# Substitutions in a nanobody against a YfcE family phosphodiesterase

The target, a YfcE family phosphodiesterase from Bacteroidota: MATSLTIFFYCCSRIVRRILALSDTHGYWDKALIPYIEAADEIWHAGDIGDLGPFLSWCNNKTLRMVWGNIDTINLRTLFSETLYFKCESLHVCMVHIAGKAHKHPQSVKAFLNQNPTDILVCGHSHMCQIAQNLPYSRWFINPGACGKEGFHRIRTAVQFAIKDAQLLNVEVIEFGKRALSL

The starting nanobody, numbered sequentially along its chain: QVQLVESGGGLVQAGGSLRLSCAASGRTDGIYLVGWFRQAPGKERESVAAIELKVGSTHYADSVKGRFTISRDNSKNTVYLQMNSLKPEDTAVYYCAALVLVNSPDQEFKVYWGQGTQVTVSS

Modelled complex:
């Protein structure tokens, strides 16, 4: 009995939570994602999802957190929320598709963040990968850029990182290649 | 917390029909979407059809449109795949999967898989 409590404390103090953040797939799911999906504990999709089928076929024992974006159909909008506020390894996360830039947010987003302490703000929409920290409305801001082929971005991207002891570790941009590789 | 069991697979001649069943048990109140997937030998698993349980919306892969129909019986927690005009290229292990809301406050979803059922279409 005492050993079970000791083991529990050791396990809790050593939890590393691996995150794959992506956005703006627009129905295109690059198979190059598979090893990153397999390495992640949680997958965060910041909206403009499109067809989920291929993605779901690669998920095994993964936590999925998703918001809808401006191109998503009514069916996806009834399944997922517009704004998601959750806790991941003691950090508060706000995910919303349209949050502007790291230092300039829409008024509705600013109002939400003022009322809800946020460590990590995750968004998409701009298709421009941006990672910043020490911000007025959150400790970190992550736009993983666009993972799909739709839009004006030149490079398809996602972001991976780990959460341990209330810190972001090993924050890395993953580049999958040019938006329009097929001729 | 959710268990899925497929049934209804077997051997059928080309042009024939089969109906697959996916029976869900356990904490089924969180099931939002059920999909059918298939994997042929040496190929990647692919999506076939899906149904959103709240509103009944359906989706089909292009390769099966007009031949396959996904439906549900909420009284039995069962989703069906009616497969008509079967072709040898439909030969695969068919899996059902469910997208389940497992933590409502945090909107945490997980995917649960069945064990699969073999469908073989002879020419």
């Amino acid at each position: 009995m005492a050993t079970s409590l000791t083991i529990f404390f050791y396990c809790c103090s050593r939890i590393v939570r691996r995150i794959l953040a992506l956005s703006d797939t627009h129905g295109y799911w690059d198979k190059a994602l598979i090893p990153y999906i397999e390495a992640a504990d949680e997958i965060w999709h910041a909206g403009d999802i499109g067809d989920l089928g291929p993605f779901l076929s690669w998920c095994n024992n993964k936590t999925l957190r998703m918001v809808w974006g401006n191109i998503d159909t009514i069916n996806l909008r009834t399944l997922f929320s517009e704004t998601l506020y959750f806790k991941c390894e003691s950090l508060h996360v706000c995910m919303v598709h349209i949050a502007g830039k790291a230092h300039k947010h829409p008024q509705s987003v600013k109002a939400f963040l003022n009322q809800n302490p946020t460590d990590i703000l995750v968004c998409g929409h701009s298709h421009m990968c941006q990672i910043a920290q020490n911000l007025p409305y959150s400790r970190w801001f992550i736009n993983p850029g666009a993972c799909g082929k739709e839009g004006f971005h030149r490079i398809r991207t996602a972001v991976q990182f780990a959460i341990k002891d209330a810190q972001l570790l090993n924050v890395e941009v993953i580049e999958f290649g040019k938006r329009a590789l097929s001729l | 917390q959710v268990q899925l069991v497929e049934s209804g697979g077997g051997l059928v001649q080309a042009g024939g029909s089969l109906r697959l069943s996916c029976a869900a048990s356990g904490r089924t109140d969180g099931i939002y979407l059920v999909g059918w997937f298939r994997q042929a030998p040496g190929k990647e698993r692919e999506s076939v059809a899906a149904i959103e349980l709240k509103v009944g919306s359906t989706h089909y892969a292009d390769s099966v449109k007009g031949r396959f129909t996904i439906s549900r019986d909420n009284s039995k927690n069962t989703v069906y795949l009616q497969m008509n005009s079967l072709k040898p290229e439909d030969t695969a292990v068919y899996y059902c999967a469910a997208l389940v809301l497992v933590n409502s406050p945090d909107q945490e979803f997980k995917v649960y898989w069945g064990q699969g059922t073999q469908v073989t279409v002879s020419s």

Every structure and outcome here is computed, and none rests on a measurement.

## Valine 55 to threonine

Q: How would you characterise the predicted outcome of changing valine 55 to threonine in CDR2?

A: Impaired binding is predicted, so the starting nanobody remains the incumbent, the best design so far. Val55 only grazes the target's Asn75, yet with threonine the binder has no reliable placement. So faint a contact does not explain the loss.

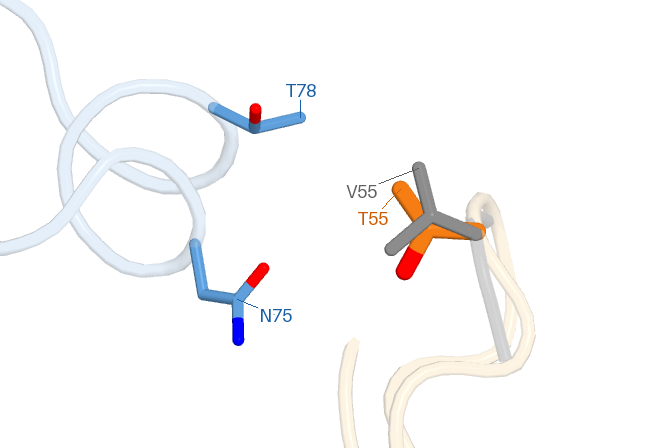
Valine 55 to threonine near Asn75 and Thr78, with the old side chain gray, the new one orange and target residues blue. These views use one predicted model apiece and draw its polar contacts as dashes; the text goes by what most predictions agree on, which may be fewer bonds.

## Aspartate 106 to threonine

Q: Would aspartate 106 to threonine, in CDR3, count as affinity-maturing?

A: No, it erodes predicted affinity. Asp106 hydrogen-bonds through its backbone to the target's Arg65 and rests against its Phe86. With threonine, the modelled complex becomes uncertain. Threonine branches at the beta carbon, right beside the backbone, which may disturb that bond.

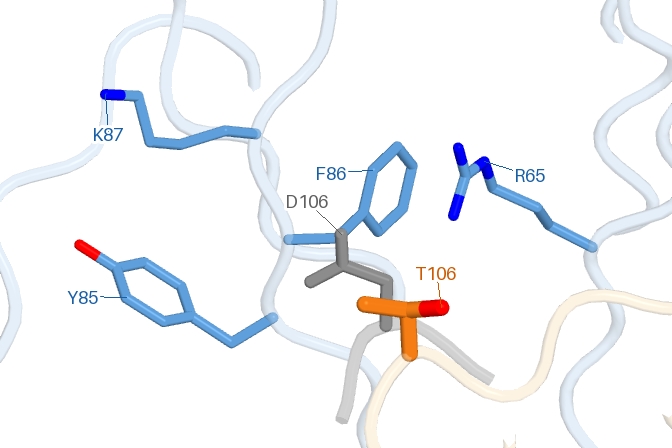
Aspartate 106 to threonine, with the target's Arg65, Tyr85, Phe86 and Lys87.

## Aspartate 106 to methionine

Q: And aspartate 106 to methionine: good idea or bad idea for binding?

A: Bad idea; predicted binding drops. No dependable arrangement emerges to replace aspartate's contacts with the target's Arg65 and Phe86. Methionine is unbranched, so its problem may instead be a long, nonpolar side chain beside a charged arginine.

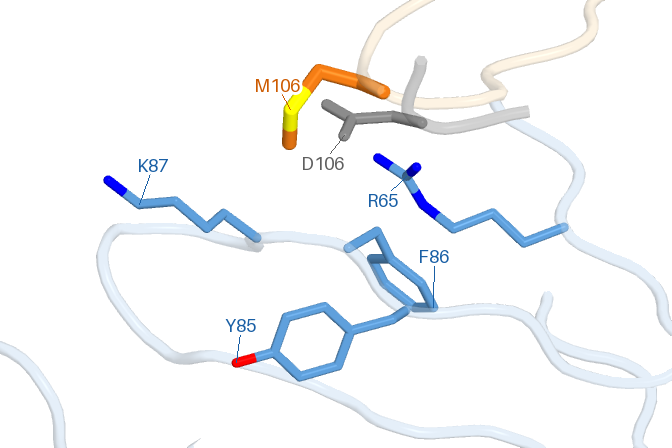
Aspartate 106 to methionine, near the target's Arg65, Phe86 and Lys87.

## Glutamate 108 to proline

Q: A quick check on glutamate 108 to proline in CDR3: gain, loss or wash?

A: A predicted loss. Glu108 lies against the target's Thr63 and hydrogen-bonds to it, whereas the proline design cannot be placed with confidence. Proline removes the polar side chain and restricts the backbone, and either could be responsible.

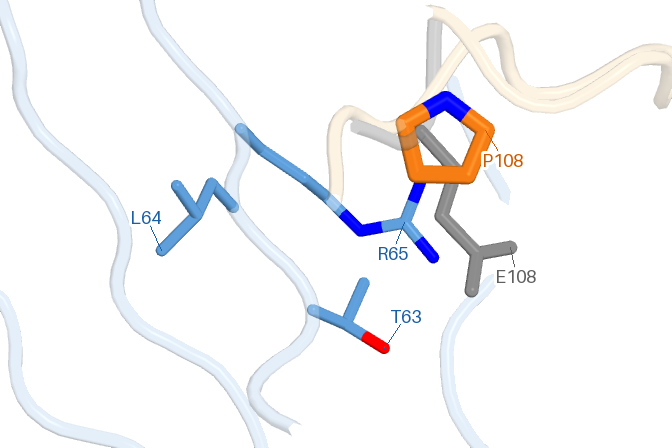
Glutamate 108 to proline, with the target's Thr63, Leu64 and Arg65.

## Phenylalanine 109 to leucine

Q: How does phenylalanine 109 to leucine, in CDR3, compare with the incumbent?

A: It is predicted to match the incumbent, which stays. Phe109 forms a backbone-to-backbone hydrogen bond with Leu64, on a target strand, and nestles against the target's Phe80. Leucine keeps both and also presses against Leu64. Elsewhere, the binder's Val55 reaches the target's Thr78, and its Glu108 reaches Arg65. An aromatic ring seems unnecessary here.

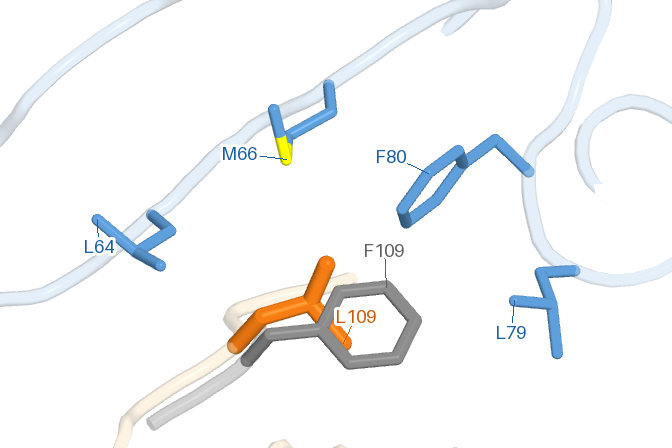
Phenylalanine 109 to leucine, among the target's Leu64, Met66, Leu79 and Phe80.

## Phenylalanine 109 to threonine

Q: What binding outcome would you expect from phenylalanine 109 to threonine?

A: Severely impaired binding is predicted. Where phenylalanine engages the target's Leu64 and Phe80, threonine leaves the docking unresolved. Being small, polar and beta-branched, it probably suits neither the greasy patch nor the local backbone shape.

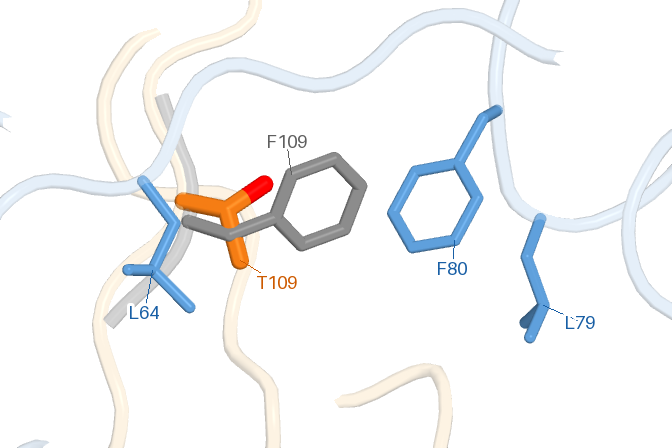
Phenylalanine 109 to threonine, with the target's Leu64, Leu79 and Phe80.

## Aspartate 106 to glutamate

Q: Does aspartate 106 to glutamate mature affinity?

A: No, predicted affinity stays flat, and aspartate is retained. Glutamate preserves the contacts with the target's Arg65 and Phe86, adding a salt bridge to Arg65 and a hydrogen bond to the backbone of Lys87. The binder's Glu52 also settles against the target's Asn75. The new polar bonds may only repay the cost of shedding water and ordering a longer side chain.

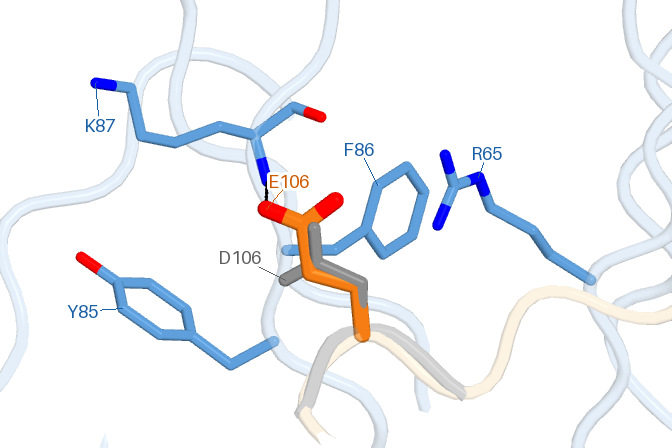
Aspartate 106 to glutamate, beside the target's Arg65, Phe86 and Lys87.

## Lysine 110 to tryptophan

Q: Is lysine 110 to tryptophan, in CDR3, a good idea or a bad one?

A: A bad one; predicted binding drops sharply. Lys110 merely skims the target's Asn61, Lys62 and Thr63, but with tryptophan no trustworthy complex forms in the model. A bulky, rigid ring system may fit poorly along this polar stretch.

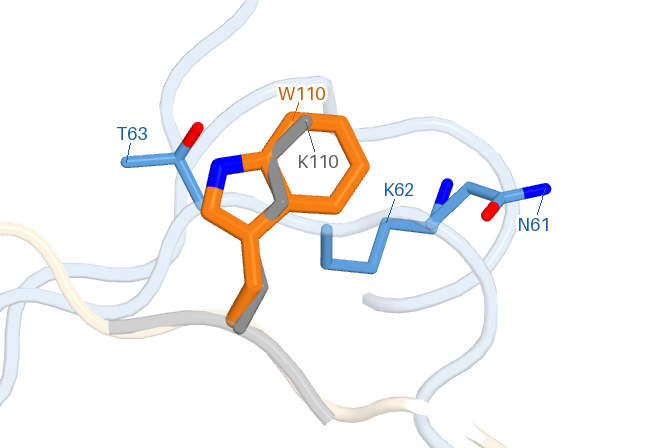
Lysine 110 to tryptophan, near the target's Asn61, Lys62 and Thr63.

## Phenylalanine 109 to isoleucine

Q: Phenylalanine 109 to isoleucine: gain, loss or wash?

A: A loss, by prediction. The binder's position becomes unclear, and with it the contacts to the target's Leu64 and Phe80. Isoleucine has the same atoms as the tolerated leucine but shares threonine's beta branch, which suggests that shape matters alongside hydrophobicity.

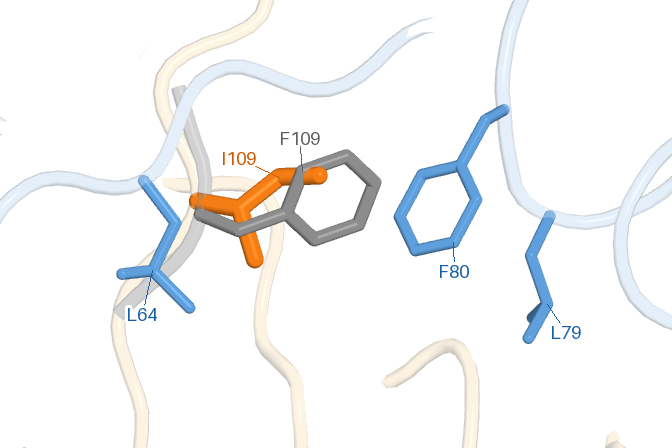
Phenylalanine 109 to isoleucine, with the target's Leu64, Leu79 and Phe80.

## Aspartate 106 to serine

Q: Set against the incumbent, how does aspartate 106 to serine fare?

A: It is expected to bind about as well, and aspartate stays. Serine gives up the target's Phe86 but keeps the backbone bond to Arg65 and adds another through its hydroxyl. Negative charge thus appears optional. What aspartate, glutamate and serine share is a polar end without a beta branch, a combination threonine and methionine lack.

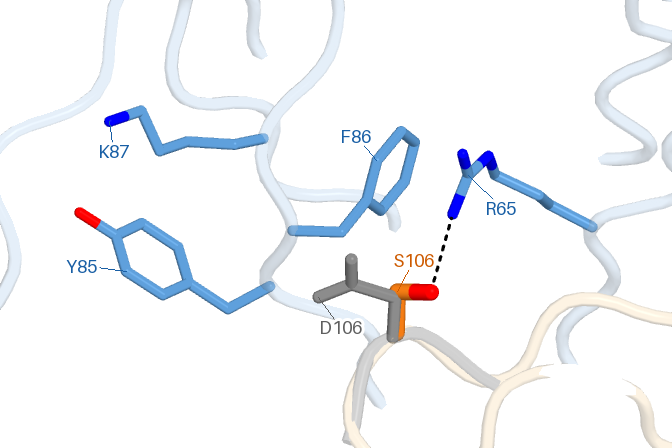
Aspartate 106 to serine, with the target's Arg65, Tyr85, Phe86 and Lys87.

## Valine 111 to phenylalanine

Q: How would you describe the effect of valine 111 to phenylalanine in CDR3?

A: Predicted binding is impaired. Val111 sits at the fringe of the target's Leu56, Cys59 and Leu64. Phenylalanine makes firm contact with Leu56, while the binder's Glu52 and Val55 gain the target's Asn75 and Thr78, respectively. These additions do not account for the decline, though the ring may be awkward to accommodate.

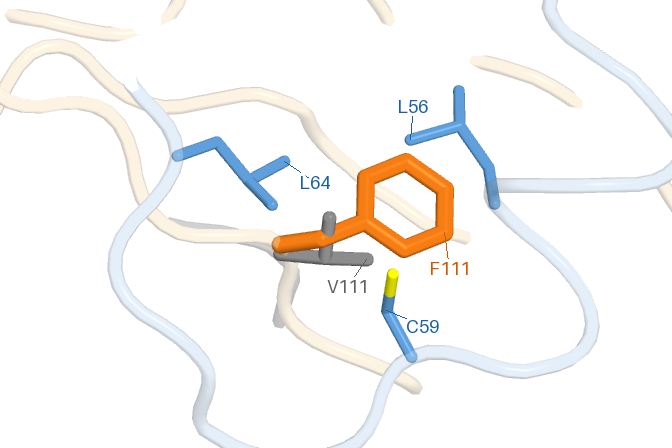
Valine 111 to phenylalanine, near the target's Leu56, Cys59 and Leu64.

## Glutamate 52 to isoleucine

Q: Would you call glutamate 52 to isoleucine, in CDR2, an affinity-maturing substitution?

A: Yes, predicted affinity rises greatly, and this design becomes the incumbent. Glu52 hovers near Asn75, Thr78 and Leu79 on a target helix, hardly engaging them. Ile52 sits snugly against Asn75 and Leu79. The likely benefit is that a charge with no evident partner gives way to a hydrocarbon surface that can cover the leucine.

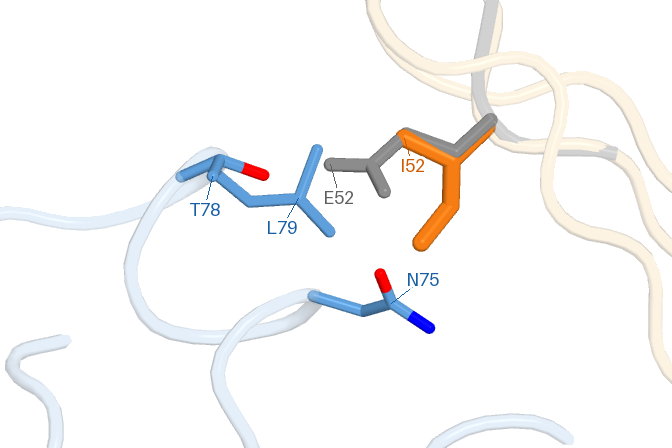
Glutamate 52 to isoleucine, with the target's Asn75, Thr78 and Leu79.

## Leucine 33 to glycine

Q: With Ile52 in place, is leucine 33 to glycine in CDR1 good or bad for binding?

A: Bad; predicted binding falls steeply. Leu33 only brushes the target's Leu56 and Leu79, and glycine holds no lasting contact. The binder's Lys110 gains the target's Lys62, while its Val111 loses Cys59. Removing the side chain probably leaves a hollow and may loosen the binder locally.

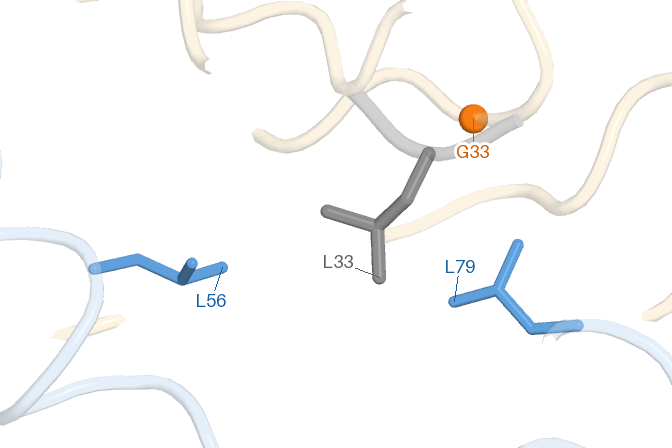
Leucine 33 to glycine, near the target's Leu56 and Leu79.

## Phenylalanine 109 to isoleucine, alongside Ile52

Q: On the Ile52 incumbent, is phenylalanine 109 to isoleucine a gain, a loss or a wash?

A: A large predicted loss. Like phenylalanine, isoleucine bonds to the backbone of the target's Leu64 and touches Leu64 and Phe80. Yet the binder's Phe37, Ser47 and Leu99 lose the target's Ser57, Gly53 and Phe80, respectively. The beta branch may shift how the whole nanobody sits.

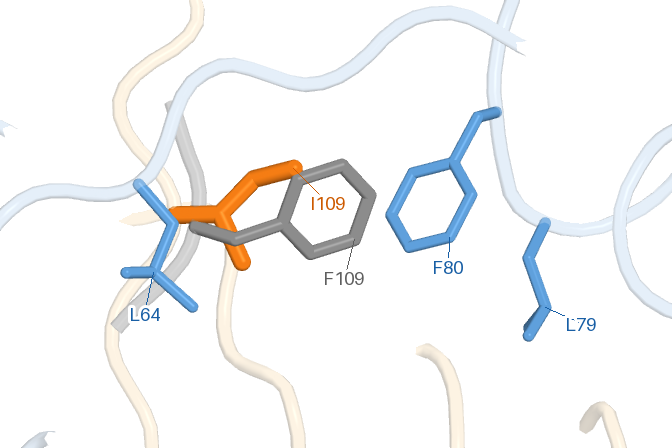
Phenylalanine 109 to isoleucine in the Ile52 design, with the target's Leu64, Leu79 and Phe80.

## Leucine 33 to tyrosine

Q: How does leucine 33 to tyrosine measure up to the incumbent?

A: It is predicted to outperform the incumbent and takes its place, with Ile52 carried along. Where leucine scarcely reaches the target's Leu56 and Leu79, Tyr33 lies against both and against its Leu52 too. The binder's Phe37 gains the target's Gly53, and the binder's Ser57 nestles against Asn75. The ring plausibly fills a hydrophobic space that leucine underfills and glycine leaves empty.

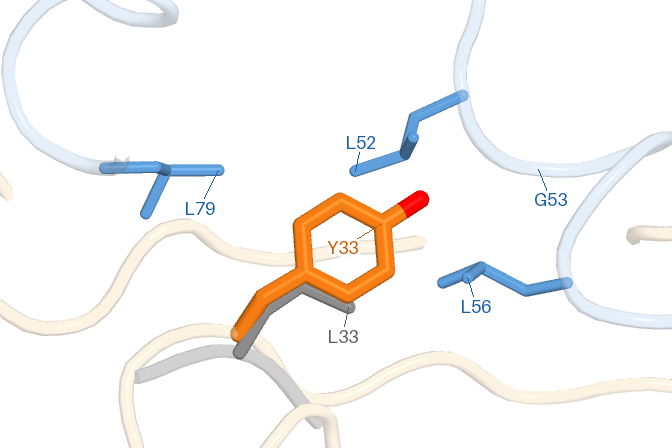
Leucine 33 to tyrosine, among the target's Leu52, Gly53, Leu56 and Leu79.

## Phenylalanine 109 to methionine

Q: With Tyr33 and Ile52 in place, what outcome follows from phenylalanine 109 to methionine?

A: Predicted binding is essentially unchanged, and phenylalanine stays. Methionine keeps the backbone bond to the target's Leu64 and the contact with Phe80, though it no longer presses against Leu64. Like leucine, it fits the inference that this position accepts sizeable hydrophobic residues without a beta branch.

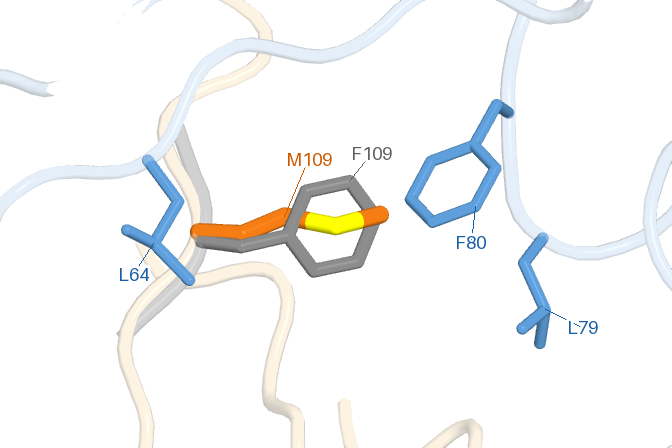
Phenylalanine 109 to methionine, with the target's Leu64, Leu79 and Phe80.

## Glutamine 107 to glycine

Q: Is glutamine 107 to glycine, in CDR3, affinity-maturing?

A: No, computed affinity stays level, so glutamine is kept. Gln107 leans on the target's Leu84, whereas glycine has only glancing contact with Leu64, Arg65 and Leu84. The side chain apparently contributes little.

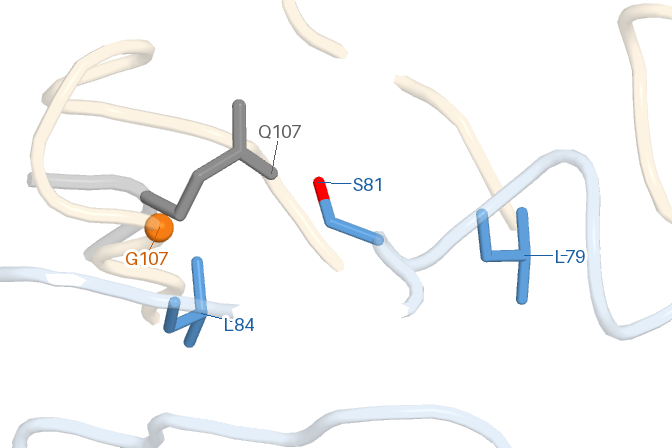
Glutamine 107 to glycine, near the target's Leu79, Ser81 and Leu84.

## Lysine 110 to arginine

Q: Lysine 110 to arginine: good idea or bad idea?

A: Neither, really. Predicted binding holds steady, and the incumbent stands. Arginine turns lysine's faint contacts into hydrogen bonds with the target's Asn61 and Thr63, but brings its positive charge near the target's Arg17. Repulsion may cancel the benefit. Unlike tryptophan, both basic residues are flexible and polar, which may explain why they are tolerated.

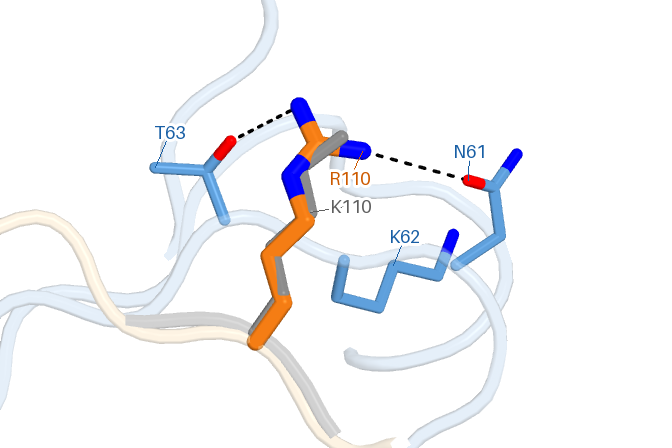
Lysine 110 to arginine, with the target's Asn61, Lys62 and Thr63.

## What this target wants from a binder

The best design carries glutamate 52 to isoleucine and leucine 33 to tyrosine. It is predicted to bind far better than the starting nanobody, with a confidently modelled interface.

Its sequence: QVQLVESGGGLVQAGGSLRLSCAASGRTDGIYYVGWFRQAPGKERESVAAIILKVGSTHYADSVKGRFTISRDNSKNTVYLQMNSLKPEDTAVYYCAALVLVNSPDQEFKVYWGQGTQVTVSS

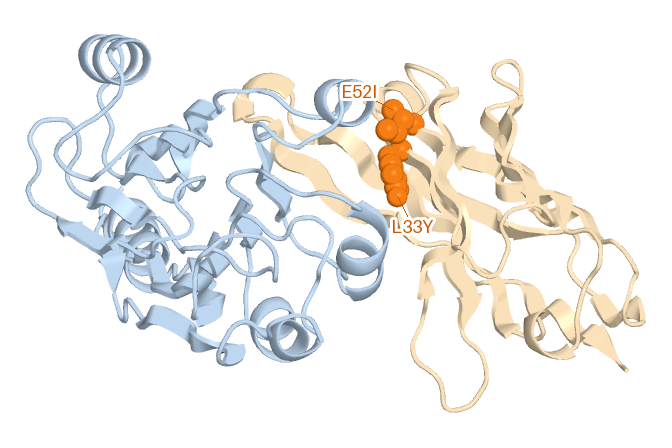
The whole final complex, with the target pale blue, the binder pale orange and the side chains that differ from the start as orange spheres.

The predictions favor hydrophobic coverage of the target's helices around Leu52, Leu56 and Leu79. The binder's Ile52 brings the largest gain, and Tyr33 adds to it, with Tyr32 also resting on Leu79. Nearby, the binder's Val55 and Ser57 meet the target's Asn75.

Along the target's strand from Thr63 to Arg65, they favor preserving CDR3's hydrogen bonds. Binder position 106 suits a polar residue without a beta branch: aspartate, glutamate or serine. Position 108 does better with glutamate than proline. Position 109 suits phenylalanine, leucine or methionine against the target's Phe80. Position 110 accepts lysine or arginine, and 107 can do without its side chain.

The framework also contributes contacts, although no substitution tests them. The binder's Phe37, Ser47 and Trp113 cover the target around Gly53, Ser57 and Cys59, and its Glu44 forms a salt bridge with the target's Lys31.

The predictions disfavor beta branching at binder positions 106 and 109, methionine at 106, glycine at 33, threonine at 55, and the large aromatics tried at 110 and 111. Extra polar bonds alone bring no predicted gain in these designs, and both improvements come from fitting a largely nonpolar side chain against the target's leucines.